# A nanobody against a Bacteroidota thioesterase

The target was a thioesterase from an unclassified Bacteroidota organism.

Target sequence: MFNPSSLVRRAARGDDRGDNDDASLNDDASLTKVCAESTPWPENASWYEDSWCELSRLKQVILDNMPITEHLQFSLFRDAAERLVATAPLEPNANHRQTAFGGSLSMLATIAGWAMTRLVLRERDYADASVVIQKSSIDYCGPVCGDLVMQCAWPSEEKRASFFDTLDRWGKARLPLRCTTAVADGQETVVFDGSYVALLR

Starting nanobody, numbered sequentially rather than by an antibody scheme: QVQLQESGGGLVQAGGSLRLSCAASGNLYGRNAMGWYRQAPGKEREFVAGIGDRSTEYADSVKGRFTISRDNAKNTVYLQMNSLKPEDTAVYYCAALNLDGEPDYWGQGTQVTVSS

Predicted starting complex, target first:
């Protein structure tokens, strides 16, 4: 049985980033579930297995195309609310005050928005579109005193419909996304807004 | 930062032709497409034709009669209007479309009047 809470807790605390050992399912240990698939996402795999394989492949795409991101030691999850959650341990991402470095927070948020845009594109026939960030802003409203946890909500149907209409019509479209720190204590300490542009070939 | 200037409007008999031009100046970087819109008296401004890097689009009412084209060296977009009808009478506006697919820069408009 898969427990999303244990994955988030494990990733948030800087566990080995279970990103590279795709082995068979284990029915009692959600963190040992692996994607053994070397081929593209299967269309009809269970949504649970698709979620693991999808995020594992997406993480590898990020590492391959943006190698500096390896230094974050980041991980990707979906939580129970279907948000994309990007995490990183504090230790390699600490500043001189032993809180999260602003540069690491910005990069992790950028990755989260990029990953969300890829997931949105995957739901249509645009999985091979290129994605770049055009514009972003980030507000550091308070320190992040533990592991870095960045959330990005699934964009609304209205926002996705407008995005795809423009993309279908003109071959380029903007998807505005917001990423925030996980609100464990009722307060968001980082708010990131990014404008992602998808470009068809 | 984008300025658009239309020209080529005028009076023409039904069945005739006109060619509109839109000269663009300024930085078009980050613009998705250029388009033509029109507004008849008492009506809302409506899409006529658009041209992006990969495609052209036409309103159903003008397909087969109007052709949009561009000369990137001159930063100019053209609308060739053939087989004109009285219902094509309107002020025609050039627009630059942003990455949301919405017009956010407009020219001043050029009058096209089609007499029967």
């Amino acid at each position: 049985m898969f427990n999303p809470s244990s994955l988030v807790r494990r990733a948030a605390r800087g566990d080995d980033r279970g990103d590279n050992d795709d082995a068979s399912l284990n029915d009692d240990a959600s963190l040992t579930k692996v994607c053994a698939e070397s081929t593209p996402w299967p269309e009809n795999a269970s949504w649970y297995e698709d979620s693991w394989c999808e995020l594992s492949r997406l993480k590898q795409v990020i590492l391959d195309n943006m190698p500096i991101t390896e230094h974050l030691q980041f991980s990707l999850f979906r939580d129970a609310a279907e948000r994309l959650v990007a995490t990183a341990p504090l230790e390699p991402n600490a500043n001189h005050r032993q809180t999260a470095f602003g540069g690491s927070l910005s990069m992790l948020a950028t990755i989260a928005g990029w990953a969300m845009t890829r997931l949105v594109l995957r739901e249509r026939d645009y999985a091979d579109a290129s994605v770049v960030i055009q514009k972003s802003s980030i507000d550091y409203c308070g320190p992040v005193c533990g592991d870095l946890v960045m959330q990005c909500a699934w964009p609304s149907e209205e926002k996705r419909a407008s995005f795809f209409d423009t993309l279908d019509r003109w071959g380029k479209a903007r998807l505005p996304l917001r990423c925030t720190t996980a609100v464990a204590d009722g307060q968001e300490t980082v708010v990131f807004d990014g404008s992602y542009v998808a470009l068809l070939r | 930062q984008v300025q658009l200037q239309e020209s080529g409007g005028g009076l023409v008999q039904a069945g005739g032709s006109l060619r509109l031009s839109c000269a663009a100046s300024g930085n078009l970087y980050g613009r998705n497409a250029m388009g033509w819109y029109r507004q008849a008296p008492g009506k809302e401004r409506e899409f006529v034709a658009g041209i992006g890097d990969r495609s052209t689009e036409y309103a159903d009412s003008v397909k087969g009669r109007f052709t949009i084209s561009r000369d990137n060296a001159k930063n100019t977009v053209y609308l060739q209007m053939n087989s004109l009808k009285p219902e094509d009478t309107a002020v025609y506006y050039c627009a630059a479309l942003n990455l949301d697919g919405e017009p956010d820069y407009w020219g001043q408009g050029t009058q096209v009047t089609v007499s029967s």

None of these binders was made or assayed; all structures and effects on binding are computed predictions.

## The loops around target W170 and K172

The first variant was R31→Q/A33→M/G101→K. In the binder's CDR1, R31 grazed target K172 and A33 packed against target W170, while G101 in CDR3 lay at the edge of target T166 and W170. The variant was predicted to bind far more weakly than the starting sequence, and no reliable pose emerged. Long side chains at two formerly small positions may have crowded the tryptophan.

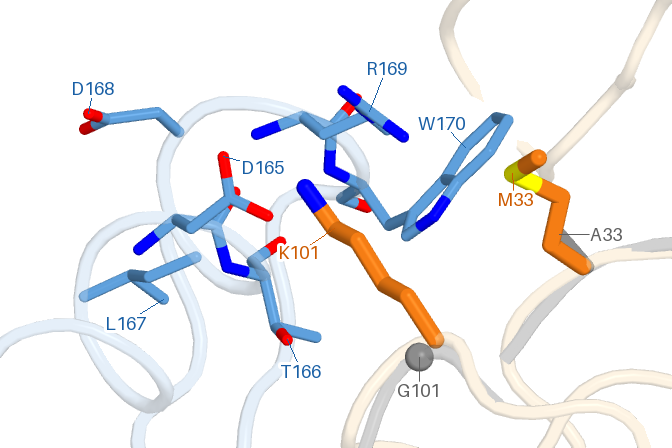
G101→K and A33→M on the parent's pose near target T166 and W170, with old side chains gray, new ones orange and target residues blue. The close-ups each come from a single predicted structure, whose polar contacts are dashed; the description keeps to bonds found in a majority of the models.

D53→S/S55→F altered CDR2, where D53 formed a salt bridge with target K172 and S55 hydrogen-bonded to the backbone of target R169. The pair appeared to impair modelled binding severely, leaving the nanobody without a well-defined placement. Serine carries no charge and phenylalanine has no hydroxyl, so both interactions may have been forfeited.

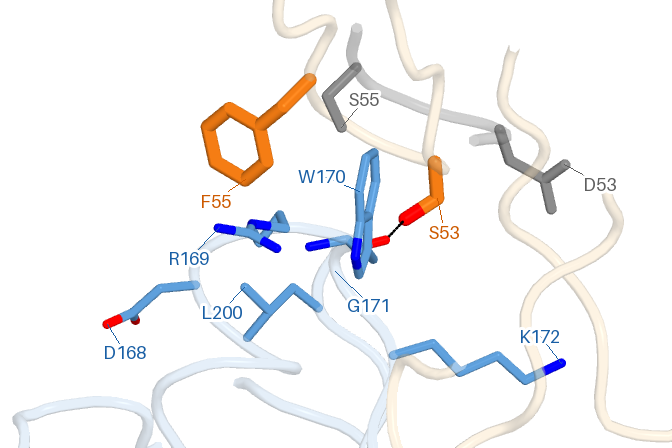
S55→F and D53→S beside target R169, W170 and K172.

D53→I/S55→T changed the same two residues, the partners of target K172 and R169. The predictions pointed to a gain in affinity, and this variant became the parent sequence. I53 made a backbone-to-backbone hydrogen bond with target W170 and packed against G171 and L199, while T55 kept the bond to R169. Binder E57 gained a salt bridge with target R169, and binder L99 reached target K172, although N32 lost its contacts. The salt bridge at 53 was evidently dispensable, perhaps because nonpolar packing compensated and threonine preserved the hydroxyl at 55.

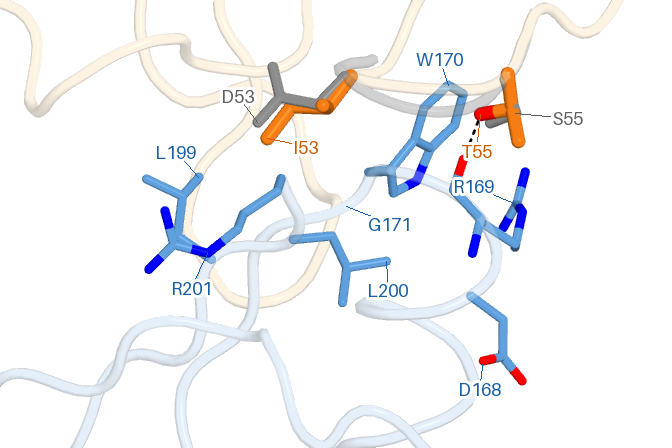
D53→I and S55→T near target R169, W170, G171 and L199, with the old binder laid onto the new pose.

## CDR3 and the base of CDR2

In R31→H/I51→F/D100→G, the outgoing R31 had no persistent target contact, I51 brushed target W170, and D100 in CDR3 formed a salt bridge with target R174. With these mutations in the sequence, predicted affinity was much lower, and the complex could not be modelled with confidence. Glycine removed a charge pair and may have loosened the loop, though the other mutations could also have contributed.

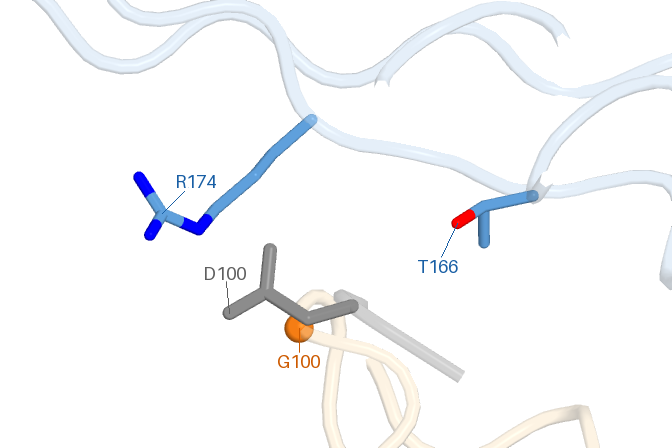
D100→G on the parent's pose, opposite target T166 and R174.

L99→S/D100→Y replaced both that acidic partner of target R174 and the neighboring leucine, which lay against target K172, R174 and V197. Predicted target engagement was greatly reduced relative to the parent, with no dependable pose. Serine offers little surface to cover these strand residues, and tyrosine cannot balance an arginine's charge; either deficit might have sufficed.

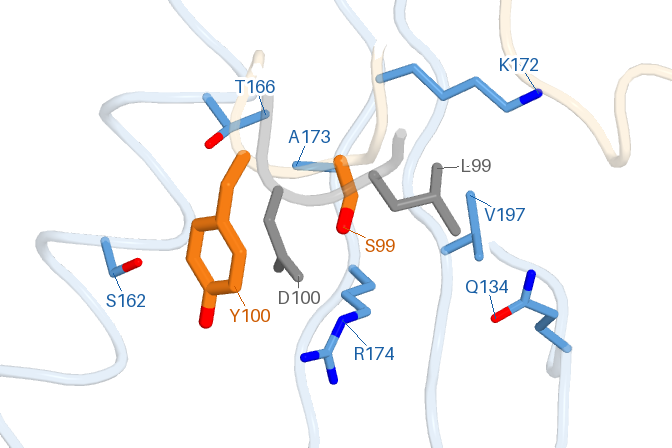
L99→S and D100→Y on the parent's pose near target K172, R174 and V197.

G50→V/I51→F/G101→H involved three residues that only skirted target W170, with G101 also near target T166. In this variant, the computed association was far weaker than in the parent, and no clear binding mode was found. Such light contacts did not explain the loss, but the glycines may have supplied space or backbone geometry that larger residues could not.

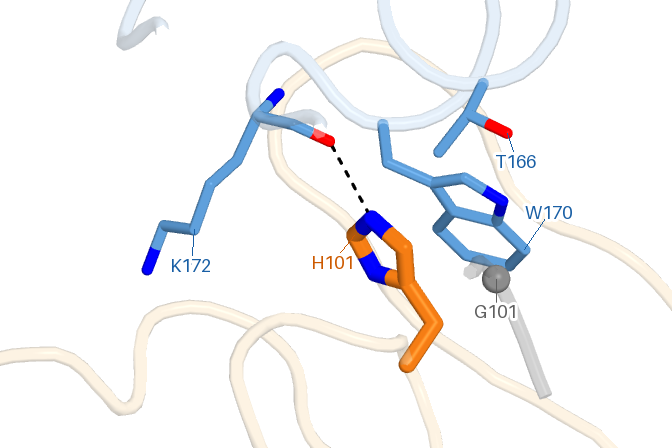
G101→H beside target T166, W170 and K172.

I51→V/G52→Q/G101→I likewise changed residues on the fringe of target W170, two in CDR2 and one in CDR3. The mutations appeared to damage predicted binding badly, and the pose was unresolved. Isoleucine to valine is a modest change, so the added bulk at the glycines was the likelier cause, although none was examined alone.

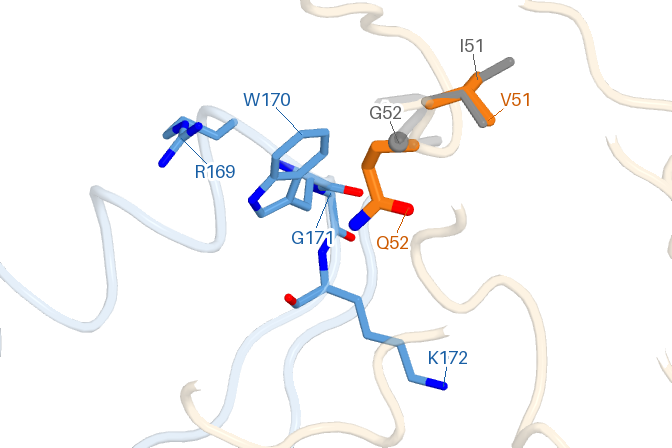
G52→Q and I51→V on the parent's pose near target W170, G171 and K172.

## CDR1 and the target's C-terminus

Y29→D/A33→K acted on CDR1, where Y29 lightly touched target Q134 and A33 rested on target W170. The computed verdict was a large loss of affinity, without a credible pose. A lysine at 33 may have been too long for the space and would have brought positive charge toward target K172.

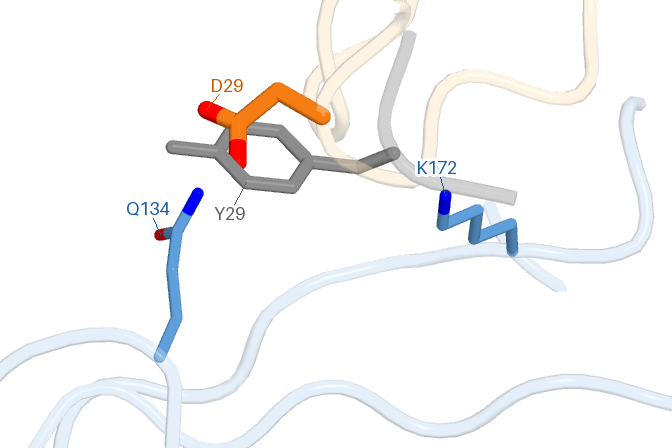
Y29→D on the parent's pose near target Q134 and K172.

Y29→D/R54→V paired the same replacement near target Q134 with one at CDR2 residue R54, which packed against target L200. Once both were present, expected affinity fell sharply and no placement was convincing. Valine may have been too short to reach L200, but Y29→D, now common to two poor variants, was equally suspect.

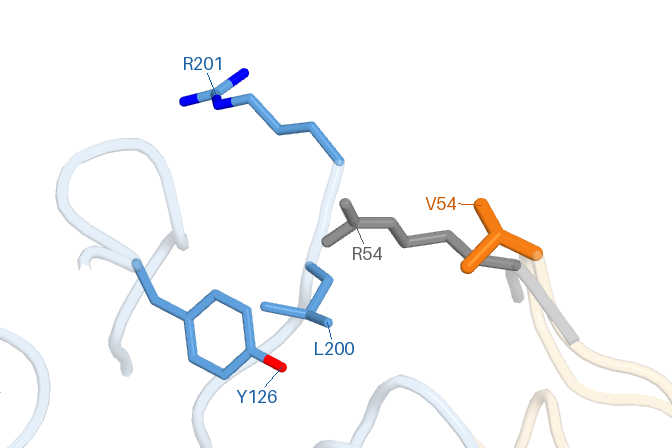
R54→V on the parent's pose near target L200 and R201.

G50→M/R54→I retained Y29 and changed the glycine bordering target W170 along with the arginine against target L200. Modelled engagement was far below the parent's, again with an uncertain pose. A branched hydrophobic residue may be a poor substitute for arginine's long, flexible chain, or methionine may simply not have fitted at 50.

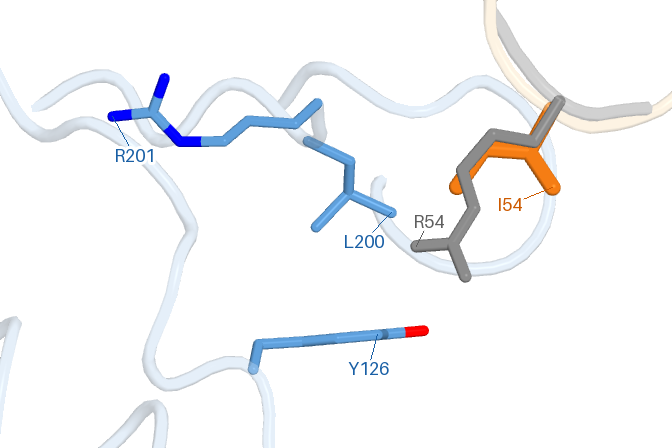
R54→I on the parent's pose near target L200 and R201.

## Binder position 99 and the target's strands

In G30→S/L99→Y, the original G30 grazed target K172, and L99 packed against target K172, R174 and V197. This variant was predicted to bind more strongly than the parent, and it took over that role. Y99 kept the leucine's partners, extended to target Q134, A173 and L199, and formed a backbone-to-backbone hydrogen bond with R174. S30 remained peripheral. Elsewhere in the binder, Y29 settled against target L199, N32 and A33 packed on target K172, and A33 and I53 left target W170 and L199, respectively. The ring probably drove the gain, since a flat aromatic group can cover both hydrophobic residues and the aliphatic stems of lysine and arginine, but it was not isolated from G30→S.

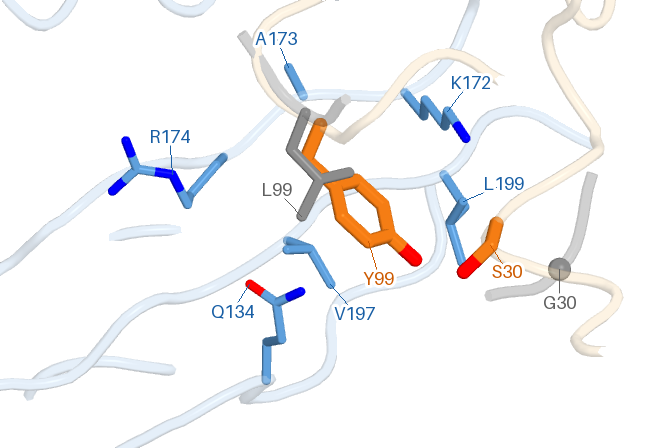
L99→Y and G30→S with target Q134, K172, A173, R174, V197 and L199.

R54→P/Y99→R replaced that tyrosine on the target's strands, together with R54, which packed on target L200 and hydrogen-bonded to the backbone of R201. The combination appeared highly detrimental to predicted binding and gave no trustworthy pose. An arginine at 99 would have faced the like charges of target K172 and R174, while proline may have distorted CDR2.

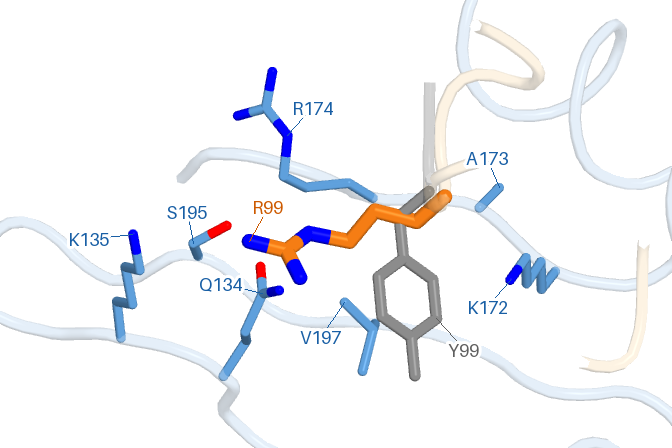
Y99→R on the parent's pose near target K172, R174 and V197.

## CDR1 and CDR2 along target residues 169 to 172

Y29→M/I53→L exchanged two hydrophobic residues. Y29 packed on target L199 and hydrogen-bonded through its backbone to K172; I53 lay against target G171 and shared a backbone hydrogen bond with W170. The models indicated a large drop in affinity. L53 kept the isoleucine's interactions and added target L200 and R201, but M29 merely brushed K172. Binder N32 and A33 also lost hold of target K172, although R31 gained a backbone hydrogen bond to it and A33 returned to target W170. The rearrangement of CDR1 may have outweighed the extra packing at 53.

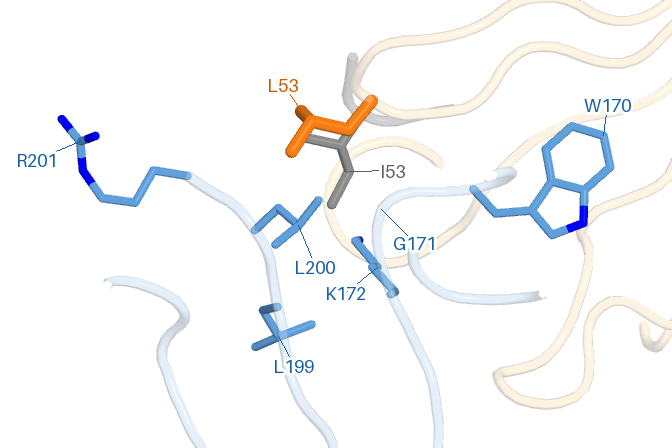
I53→L among target W170, G171, L199, L200 and R201.

S30→P/E57→N changed a CDR1 serine at the margin of target K172 and the CDR2 glutamate that formed a salt bridge with target R169. With this pair in place, predicted affinity was lower than the parent's. N57 hydrogen-bonded to the backbone of R169 instead, and P30 made no lasting contact. Binder Y29 lost target K172 and L199, and binder A33 lost K172, while I53 regained target L199. Both the missing charge pair and a proline-induced shift of CDR1 were plausible causes.

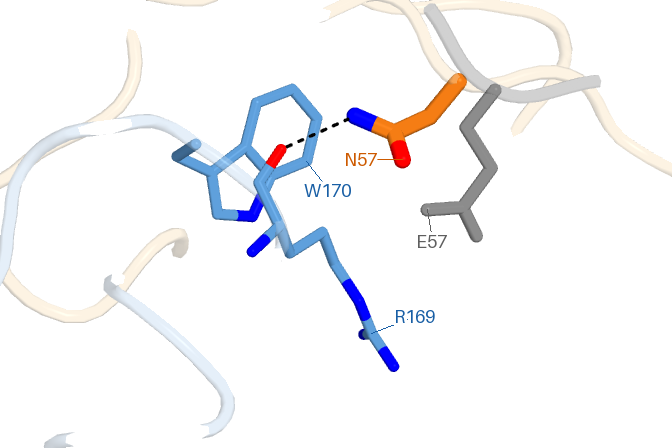
E57→N beside target R169 and W170.

I53→T/E57→W replaced the isoleucine against target W170 and G171 and the same acidic partner of target R169. Computed engagement was greatly diminished, and no pose was secure. Threonine has less nonpolar surface than isoleucine, and tryptophan is bulky and uncharged, so CDR2 may have been weakened at both points.

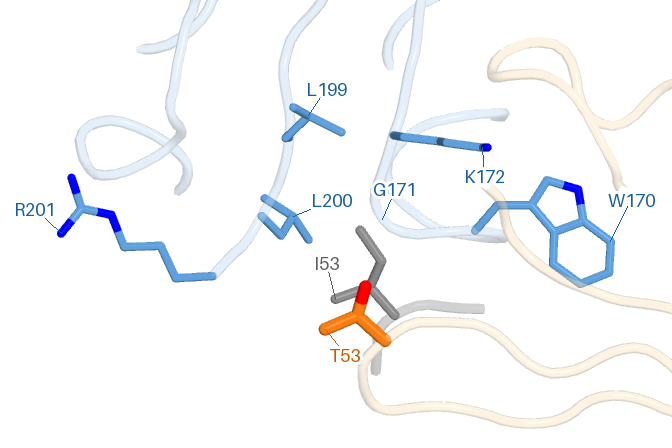
I53→T on the parent's pose near target W170, G171 and L199.

## Between target W170 and L199

In A33→T/Y99→F/D104→E, the outgoing A33 packed on target K172, Y99 spanned the strand surface from target Q134 to L199, and D104 in CDR3 had no regular partner. The variant's predicted binding was stronger than the parent's, and it was carried forward. T33 touched both target W170 and K172. F99 kept the backbone bond to target R174 and all the tyrosine's packing except with Q134, while E104 stayed out of contact. Binder I53 recovered target L199, and binder N32 stopped packing on target K172. The tyrosine hydroxyl thus seemed unnecessary, and threonine may have filled a small gap, though the credit could not be apportioned.

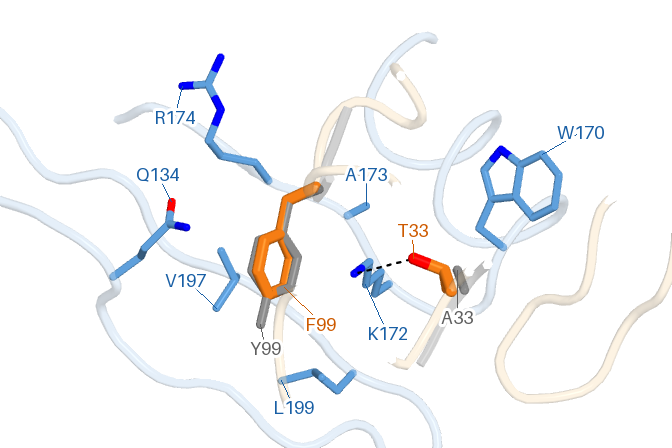
Y99→F and A33→T with target W170, K172, R174, V197 and L199.

T33→S/I53→V/F99→M trimmed the threonine on target W170 and K172 and the isoleucine on target G171 and L199, and removed the ring lying across target R174 and V197. These mutations appeared to weaken modelled binding drastically, and no firm pose remained. Each was fairly conservative, but together they probably gave up too much close packing.

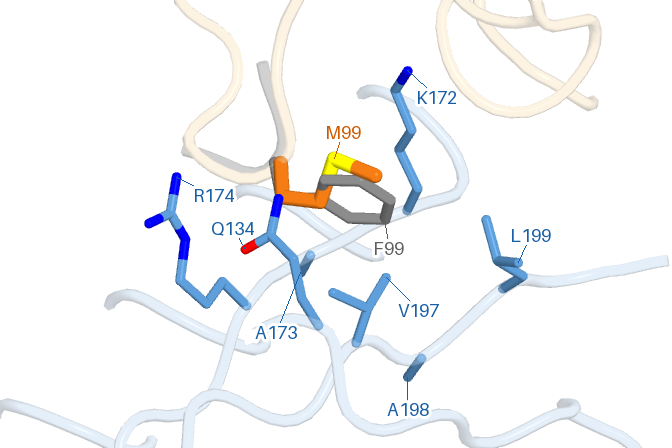
F99→M near target K172, R174, V197 and L199.

## What the target wants from a binder

The best design was the A33→T/Y99→F/D104→E variant, which differed from the start by G30→S/A33→T/D53→I/S55→T/L99→F/D104→E. It was predicted to bind far better than the starting nanobody, with moderate confidence in the modelled interface.

Final sequence: QVQLQESGGGLVQAGGSLRLSCAASGNLYSRNTMGWYRQAPGKEREFVAGIGIRTTEYADSVKGRFTISRDNAKNTVYLQMNSLKPEDTAVYYCAALNFDGEPEYWGQGTQVTVSS

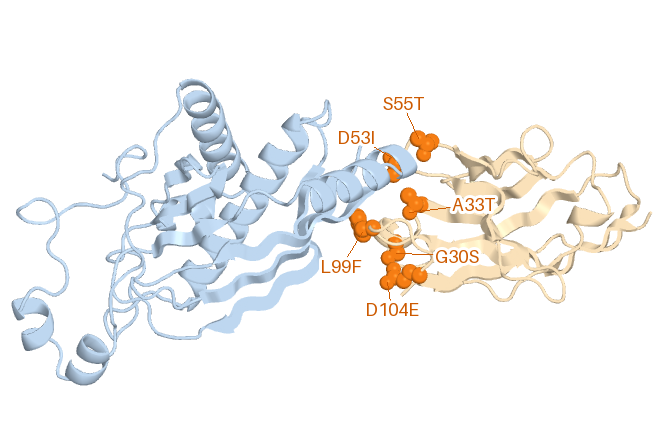
The whole final complex, with the target pale blue, the binder pale orange and side chains that differ from the start as orange spheres.

The predictions favored close packing around target W170 and K172 and across the adjoining strands. Binder position 99 did best with an aromatic ring covering target K172, A173, R174, V197 and L199. Position 53 favored isoleucine against target G171 and L199. Position 33 suited a compact threonine, which packed on target W170 alongside binder L97 and framework residue F47.

Around this core, the favored designs kept acidic residues at 57 and 100, opposite target R169 and R174, and a small hydroxyl-bearing residue at 55 for the backbone of R169. They also retained Y29 against target L199, N32 hydrogen-bonded to target K172, and R54 along target L200 and R201.

The predictions argued against enlarging the binder's glycines at 50, 52 and 101, placing long side chains at 33, introducing positive charge near target K172 and R174, or removing the acids at 57 and 100. Because every variant combined mutations, these preferences remain inferences rather than separately established effects.